Substitutions in a minibinder against a Clostridium ParB/Sulfiredoxin domain-containing protein

The target is a ParB/Sulfiredoxin domain-containing protein from Clostridium sp.

Target sequence: MYKIHIINFYEENMELIKAFTPNNIFHITIKDIQPSQFFVDIDKVKAIESFIKSEEDIIIPLTKINDSFVSLDGHTRLYYAVGKGYSKVKGYLTESGDYLEGFVKEARKRKIYSPYDLKLISHEEYKVKWDKFCDDFFSERE

Starting binder: MSPDIIVAMIRILDVGREYGLTPAQIDEAADHAFDRLAAKYGLKDLEEFSGAQLSDLVRHVERHAERRR

Here is the predicted structure of the unmutated complex.
Amino acid sequence: MYKIHIINFYEENMELIKAFTPNNIFHITIKDIQPSQFFVDIDKVKAIESFIKSEEDIIIPLTKINDSFVSLDGHTRLYYAVGKGYSKVKGYLTESGDYLEGFVKEARKRKIYSPYDLKLISHEEYKVKWDKFCDDFFSERE
Amino acid sequence: MSPDIIVAMIRILDVGREYGLTPAQIDEAADHAFDRLAAKYGLKDLEEFSGAQLSDLVRHVERHAERRR
Repeated sequence: MYKIHIINFYEENMELIKAFTPNNIFHITIKDIQPSQFFVDIDKVKAIESFIKSEEDIIIPLTKINDSFVSLDGHTRLYYAVGKGYSKVKGYLTESGDYLEGFVKEARKRKIYSPYDLKLISHEEYKVKWDKFCDDFFSERE
Repeated sequence: MSPDIIVAMIRILDVGREYGLTPAQIDEAADHAFDRLAAKYGLKDLEEFSGAQLSDLVRHVERHAERRR
């Protein structure tokens, strides 16, 4: 099987990627977003601070489960947005993977109902708690 | 290129930036995740992945990135 280098693929399609704006980008109230994760790594927050200059830079991939919007990724960005006092972010709808229902169920079990509930923890704690959760989750389901 | 693939690429870049990965590290993580899932699904290239399979790909890229830290 030939390997596909994703970075080379982006480079060859950079203008398409830059010109592609999902026609479904919309503003969403942060409190109406159901997270699919529970922890935020403080080192990841530091990493994104150099890239996020305004609330317009925060664009979250979402999916809809029943009548709720669920964040697929960007929980560090959501935590950062809450900390900056933003009330809204941008989002777009995209298809979820098979993992999502299990992730959301665990988040809700942990009382994580909006980005305001996300828990900032140290990098070492993140590796123990989040990485182990993911490893256990995917090992059991593979 | 389908819109689903473009979205997956954007999400992979977002993961890489959050983990502080170099472009080469992002590429390696994405290739690893692709090889694993393509074999699992019996598929040969990215264009054959469904939207759900592409979302699984992004999740596996993050898994690989976290293991590298």

All structures and outcomes here are computed predictions, and none has been tested by experiment.

1. The first trial pairs A8L with L46Q. The binder's Ala8, in helix 1, has no steady target contact, and its loop residue Leu46 grazes the target's Ile4, Ile6 and Phe9. Predicted affinity falls sharply, and no reliable pose emerges. Such light contacts hardly explain this, though the binder's own packing may suffer. The starting design remains the template, the best design so far.

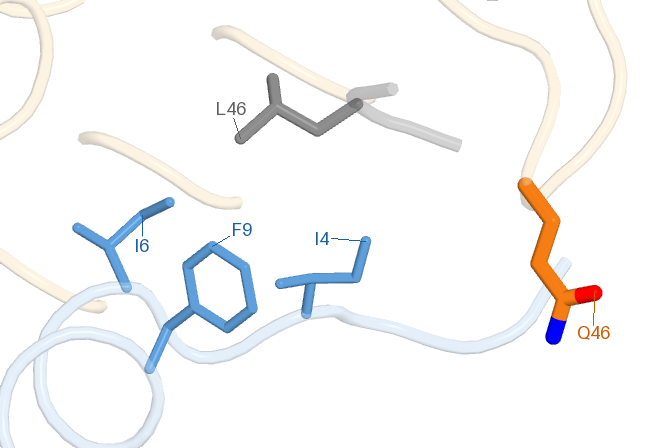
L46Q overlaid on the template's pose near target Ile4, Ile6 and Phe9, with the old side chain gray, the new one orange and target residues blue. Each close-up shows one of several predicted models, with close polar atoms joined by dashes; a bond that most other predictions lack is treated as absent in the text.

2. Next come D14S, F34Q and E47Y. Asp14 in helix 1 forms a salt bridge with the target's Arg77, while Phe34 in helix 2 and the loop's Glu47 only brush target Ile4 and Phe9, respectively. The modelled interface deteriorates badly, leaving the binder's placement uncertain. Serine cannot supply the charge, and glutamine may weaken a hydrophobic contact within the binder; either could contribute.

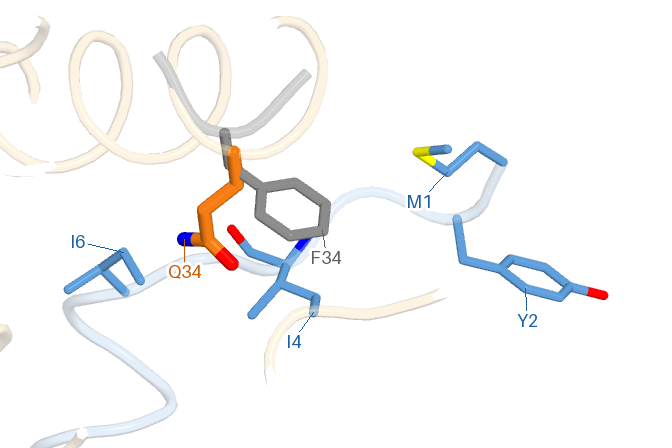
F34Q overlaid on the template's pose, beside target Met1, Tyr2, Ile4 and Ile6.

3. V7L, D35Y and H60W touch each helix. Val7 packs against the target's Phe20, Tyr92 and Thr94, Asp35 pairs with target Lys3, and His60 skims target Phe138. Predicted affinity is essentially unchanged, so the template stays. Leu7 keeps the aromatic contacts, Tyr35 gives up the salt bridge and Trp60 finds no steady partner. The Lys3 pairing appears dispensable.

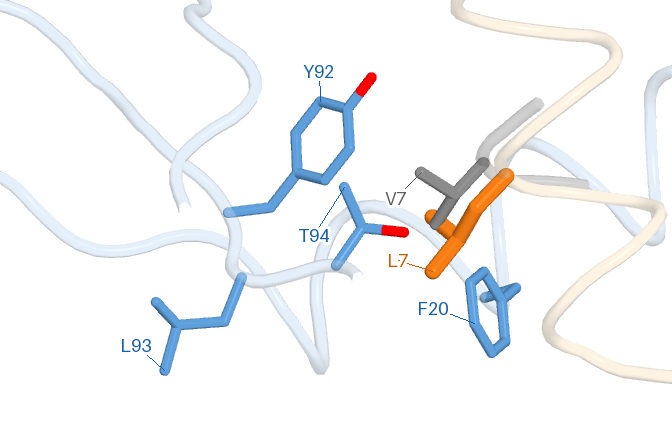
V7L with target Phe20, Tyr92 and Thr94.

4. This trial combines M9L and R59M. Met9 rests on the target's Phe9 and Tyr10; Arg59, in helix 3, lies against target Tyr99, Phe103 and Phe138 and hydrogen-bonds to the Leu72 backbone. The modelled interface improves, and both substitutions enter the template. Leu9 contacts target Ile6 and Phe9, and Met59 keeps the aromatic neighbours without the hydrogen bond. Removing a charge from that hydrophobic pocket plausibly helps, although Leu9 may share the credit.

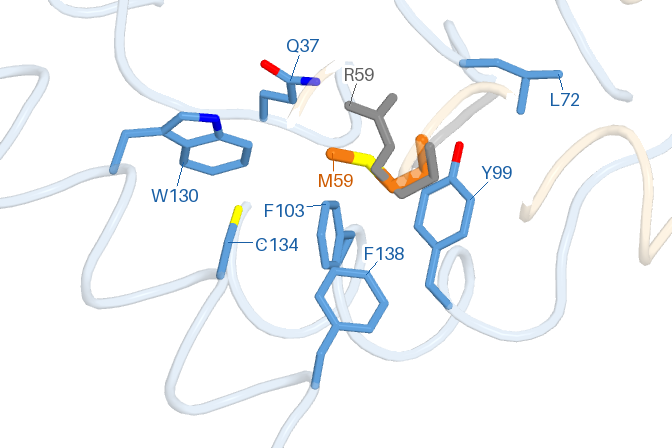
R59M among target Leu72, Tyr99, Phe103 and Phe138.

5. R11E, A30Q and D56L follow. Arg11 packs on the target's Pro61 and Leu72 and pairs with its Asp73. Ala30 touches target Ile4, and Asp56 hydrogen-bonds to the backbone of target Asp98, despite their like charges. Predicted affinity drops steeply, with no dependable pose. Placing glutamate opposite Asp73 is a likely cause, and glutamine may also crowd the space alanine occupied.

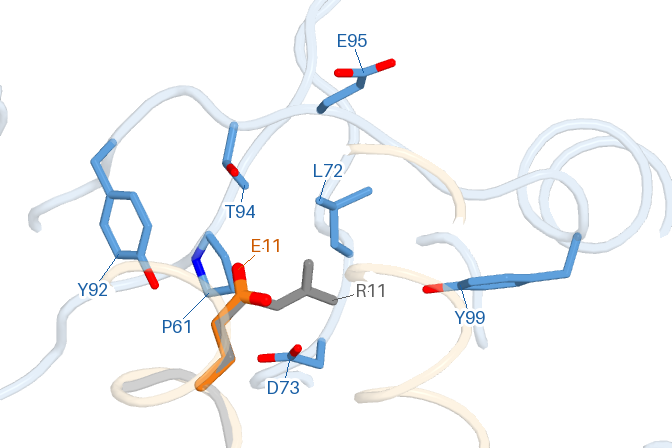
R11E overlaid on the template's pose, near target Pro61, Leu72 and Asp73.

6. Here the substitutions are Y19N, S55D and E66D. Tyr19 hydrogen-bonds to the target's Lys44, Ser55 to the backbone of target Glu95 and Gly97, and Glu66 sits on target Tyr126 near the acidic Asp41 and Asp131. Predicted affinity rises, and all three are carried forward. Asn19 nearly loses Lys44, but Asp66 forms a salt bridge with it. Asp55 hydrogen-bonds to target Gly97 and Tyr99, while the binder's Gly51 and Ala52 gain backbone hydrogen bonds to Glu95. Better anchoring at both ends of helix 3 is a reasonable explanation.

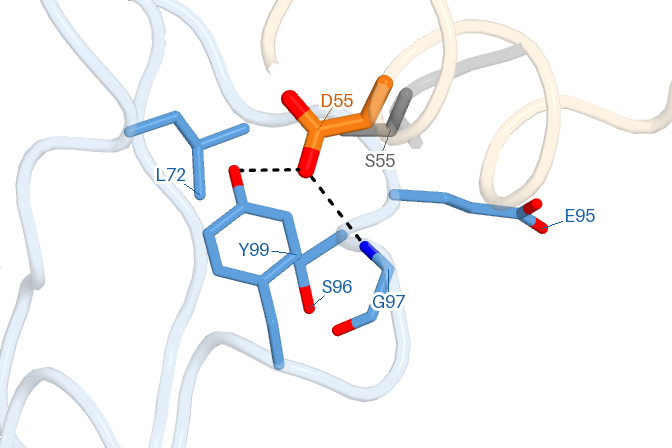
S55D beside target Glu95, Ser96, Gly97 and Tyr99.

7. V7I and I12V each alter helix 1 by a methyl group. Val7 lies on the target's Phe20 and Tyr92, and Ile12 on the target's Ile6. The modelled interface holds level, and neither is kept. The new isoleucine makes the same contacts as valine, while Val12 retains only a glancing touch, suggesting some latitude in size here.

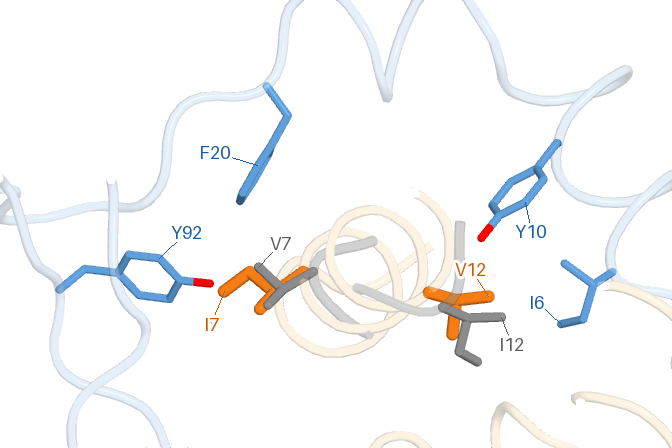
V7I and I12V with target Ile6, Tyr10, Phe20 and Tyr92.

8. E62Y, D66V and R69N change the binder's C-terminal end. Glu62 and Asp66 pair with the target's Lys44, and Arg69 with its Asp43, besides contacting its His123 and Lys127. Predicted affinity falls. Tyr62 reaches target Gln37, Tyr126 and Trp130, Val66 packs on the same aromatic rings, and Asn69 keeps only a backbone hydrogen bond to His123. The added packing apparently cannot replace the lost salt bridges.

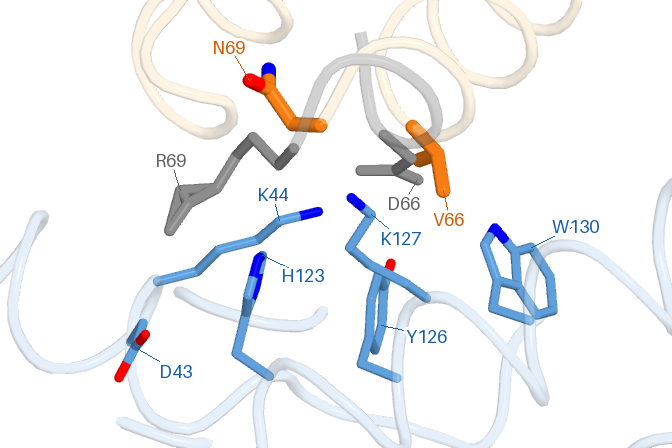
R69N and D66V near target Asp43, Lys44, His123, Tyr126 and Trp130.

9. The trial tests P23E, M59F and R67H. Pro23 in helix 2 touches the target's Ile7, Met59 occupies the aromatic pocket, and Arg67 pairs with target Asp135. Predicted affinity barely moves, and the template stands. Phe59 adds contact with target Cys134, Glu23 has no steady partner, and His67 trades the salt bridge for a hydrogen bond to target Asp131. Gains and losses may cancel.

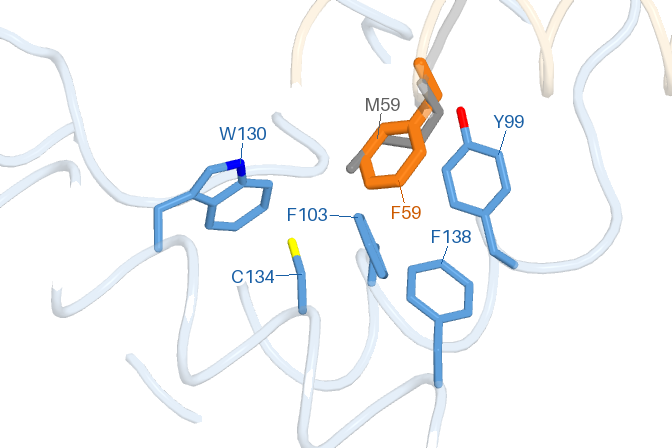
M59F among target Tyr99, Phe103, Cys134 and Phe138.

10. P3L comes with A52N and D55A. Pro3 rests on the target's Phe20, while Ala52 and Asp55 hydrogen-bond to its Glu95–Tyr99 stretch. The modelled interface deteriorates markedly. The binder shifts: those hydrogen bonds disappear, Ala55 lies against target Tyr99 and Phe138, and Val7 leaves its aromatic partners, though Leu3 stays on Phe20. The polar contacts at the start of helix 3 may hold the binder in register.

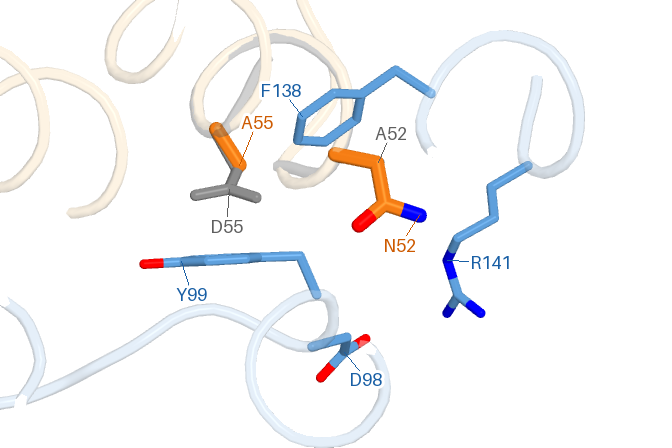
D55A and A52N, with the old binder overlaid, near target Asp98, Tyr99, Phe138 and Arg141.

11. P23K, A52E and D66S replace residues that contact the target's Ile7, Glu95 backbone and Lys44, respectively. There is a large fall in predicted affinity. Lys23 gains a salt bridge to target Glu11 and Glu52 preserves the backbone bond, but Ser66 scarcely reaches Lys44. Losing that charge pair, or adding an acid near Glu95, could outweigh the gain.

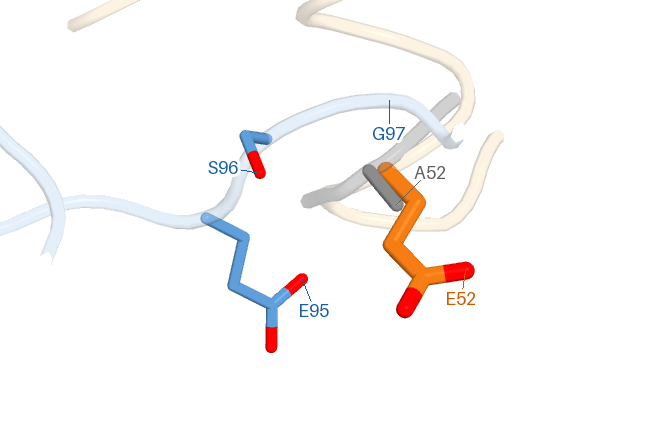
A52E beside target Glu95, Ser96 and Gly97.

12. M1F, R11M and L46Q are tried together. The binder's Met1 lies on the target's Phe9 and Asn13, Arg11 pairs with target Asp73, and Leu46 packs on target Ile4. The modelled interface deteriorates severely. Phe1 keeps Phe9 and Gln46 keeps Ile4, but Met11 retains only target Pro61, and helix 1 loses hydrophobic contacts. As in trial 5, the missing positive charge is suspect, though L46Q also featured in the sharp fall of trial 1.

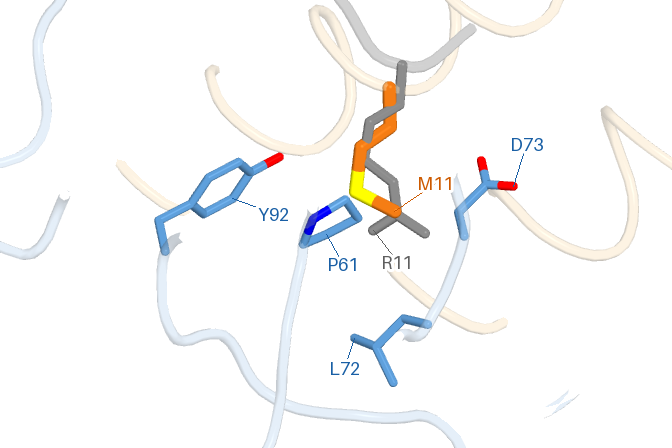
R11M with target Pro61, Leu72 and Asp73.

13. E18R and R63L both alter charged residues. Glu18 pairs with the target's Arg77 and packs on its Ile48; Arg63 bridges target Asp131 and Asp135 and lies on Cys134 and Phe138. Predicted affinity falls far, and the binder cannot be placed with confidence. Arg18 would face a like charge and Leu63 would leave the target's acids without their partner, so both are plausible causes.

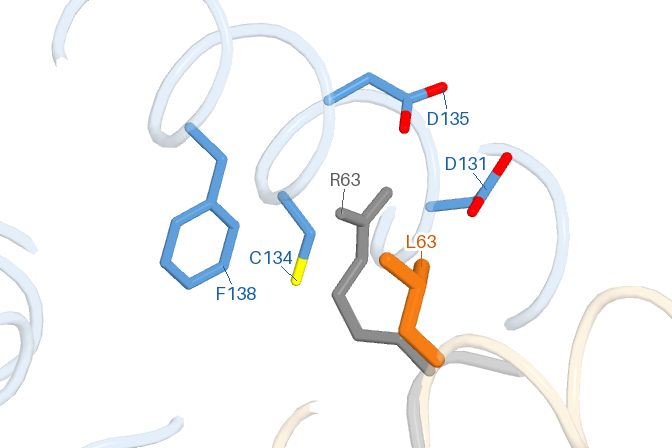
R63L overlaid on the template's pose, near target Asp131, Cys134, Asp135 and Phe138.

14. Next are D31E, D55Q and H60M. Asp31 grazes the target's Ile4 and His5, Asp55 hydrogen-bonds to its Gly97 and Tyr99, and His60 rests on its Phe138. The modelled interface deteriorates greatly. Glu31 gains a hydrogen bond to His5, but Gln55 only packs on target Ser96 and Met60 loses contact. Since replacing His60 was tolerated in trial 3, losing the short carboxylate at 55 seems the likelier cause.

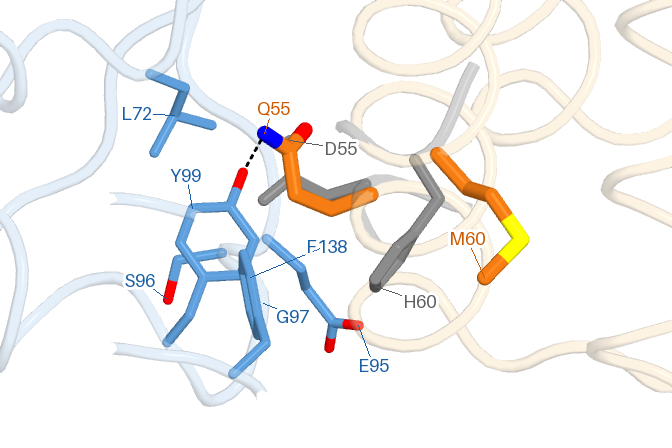
D55Q and H60M with target Ser96, Gly97, Tyr99 and Phe138.

15. D27A and F34L accompany M59F. Asp27 hydrogen-bonds to the backbone of the target's Ile6 and Ile7, Phe34 skims target Tyr2, and Met59 sits in the aromatic pocket. Predicted affinity rises, giving a new template with all three. Ala27 packs on target Ile6, Ile7 and Tyr10, Leu34 reaches Ile6, and Phe59 keeps methionine's partners. Compact nonpolar side chains probably seat helix 2 better against this hydrophobic patch. M59F brought no net gain in trial 9's combination, so its share is uncertain.

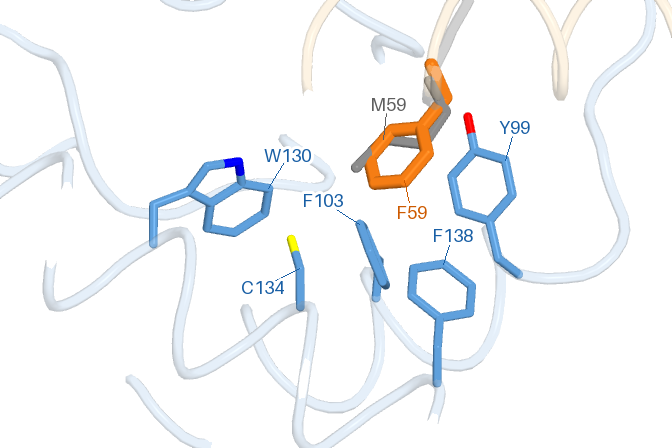
M59F with target Tyr99, Phe103, Trp130 and Phe138.

16. The trial introduces R17F, E18Y and D66L. Arg17 lies on the target's Phe51, while Glu18 and Asp66 pair with its Arg77 and Lys44, respectively. Predicted affinity falls heavily. The binder moves, with Phe17 off Phe51, Tyr18 against target Pro61 and Asp73, and Leu66 on target Tyr126 and Lys127. Once more, hydrophobic packing seems a poor exchange for salt bridges.

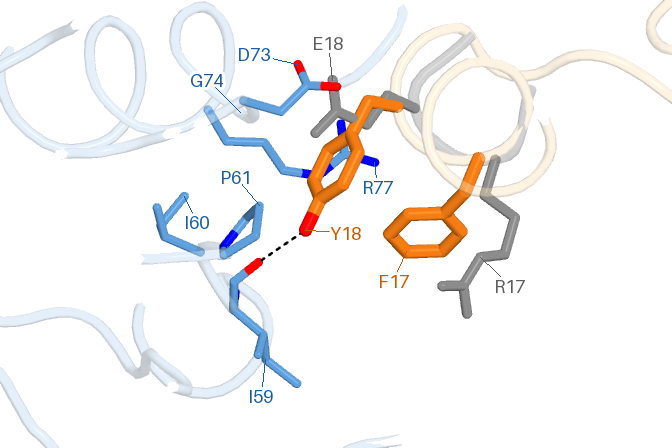
E18Y and R17F, with the old binder overlaid, near target Ile59, Pro61, Asp73 and Arg77.

17. L34Y is paired with A52M. Leu34 packs on the target's Ile6, and Ala52 makes its backbone hydrogen bond to target Glu95. The modelled interface deteriorates. Tyr34 has no steady contact, and Met52 loses the hydrogen bond, lying instead against target Asp98, Tyr99, Phe138 and Arg141. Either larger side chain may disturb the seating of its helix.

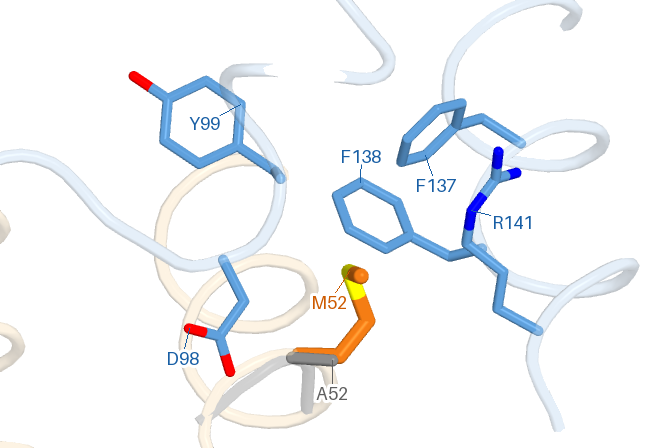
A52M, with the old binder overlaid, near target Asp98, Tyr99, Phe138 and Arg141.

18. P3E, V7I and I10L all lie in helix 1. Each original residue touches the target's Phe20, with Val7 also on its Tyr92 and Ile10 on its Ile17. Predicted affinity stays about level, and the template is retained. These contacts all survive, and Glu3 adds a hydrogen bond to target Asn23. This surface seems to accept similar aliphatic side chains interchangeably.

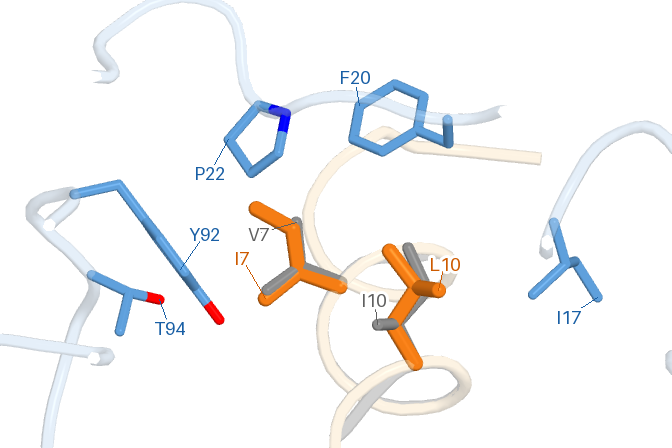
V7I and I10L against target Ile17, Phe20 and Tyr92.

The best design is the template from trial 15, carrying M9L, Y19N, D27A, F34L, S55D, R59F and E66D. Its interface is confidently modelled, and its predicted affinity is far above the starting design's.

Final binder: MSPDIIVALIRILDVGRENGLTPAQIAEAADHALDRLAAKYGLKDLEEFSGAQLDDLVFHVERHADRRR

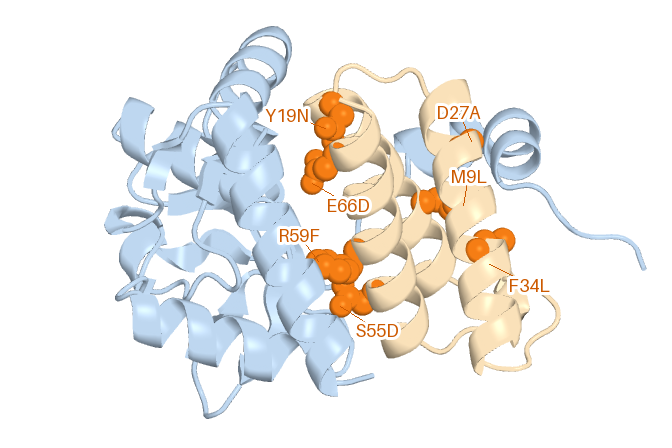
The final complex, with the target pale blue, the binder pale orange and side chains that differ from the start as orange spheres.

The predictions favor hydrophobic packing held in place by matched charges, although substitutions came in groups and individual roles are inferred. Binder positions 6, 7, 9, 10 and 13 suit aliphatic side chains against the target's Phe9, Tyr10, Ile17, Phe20 and Tyr92. Alanine at 27 and 30 and leucine at 34 cover target Ile6, and methionine or phenylalanine at 59 fits among target Tyr99, Phe103 and Phe138.

Around these patches, the favored binder has Arg11 facing target Asp73, acids at 14 and 18 facing Arg77, acids at 62 and 66 facing Lys44, and Arg63 facing Asp131 and Asp135. Ala52 and Asp55 suit the target's Glu95–Tyr99 stretch. The predictions argue against reversing or neutralizing those charges, even in return for more packing, and against enlarging Ala52, replacing Asp55, or putting polar side chains at 34 or 46.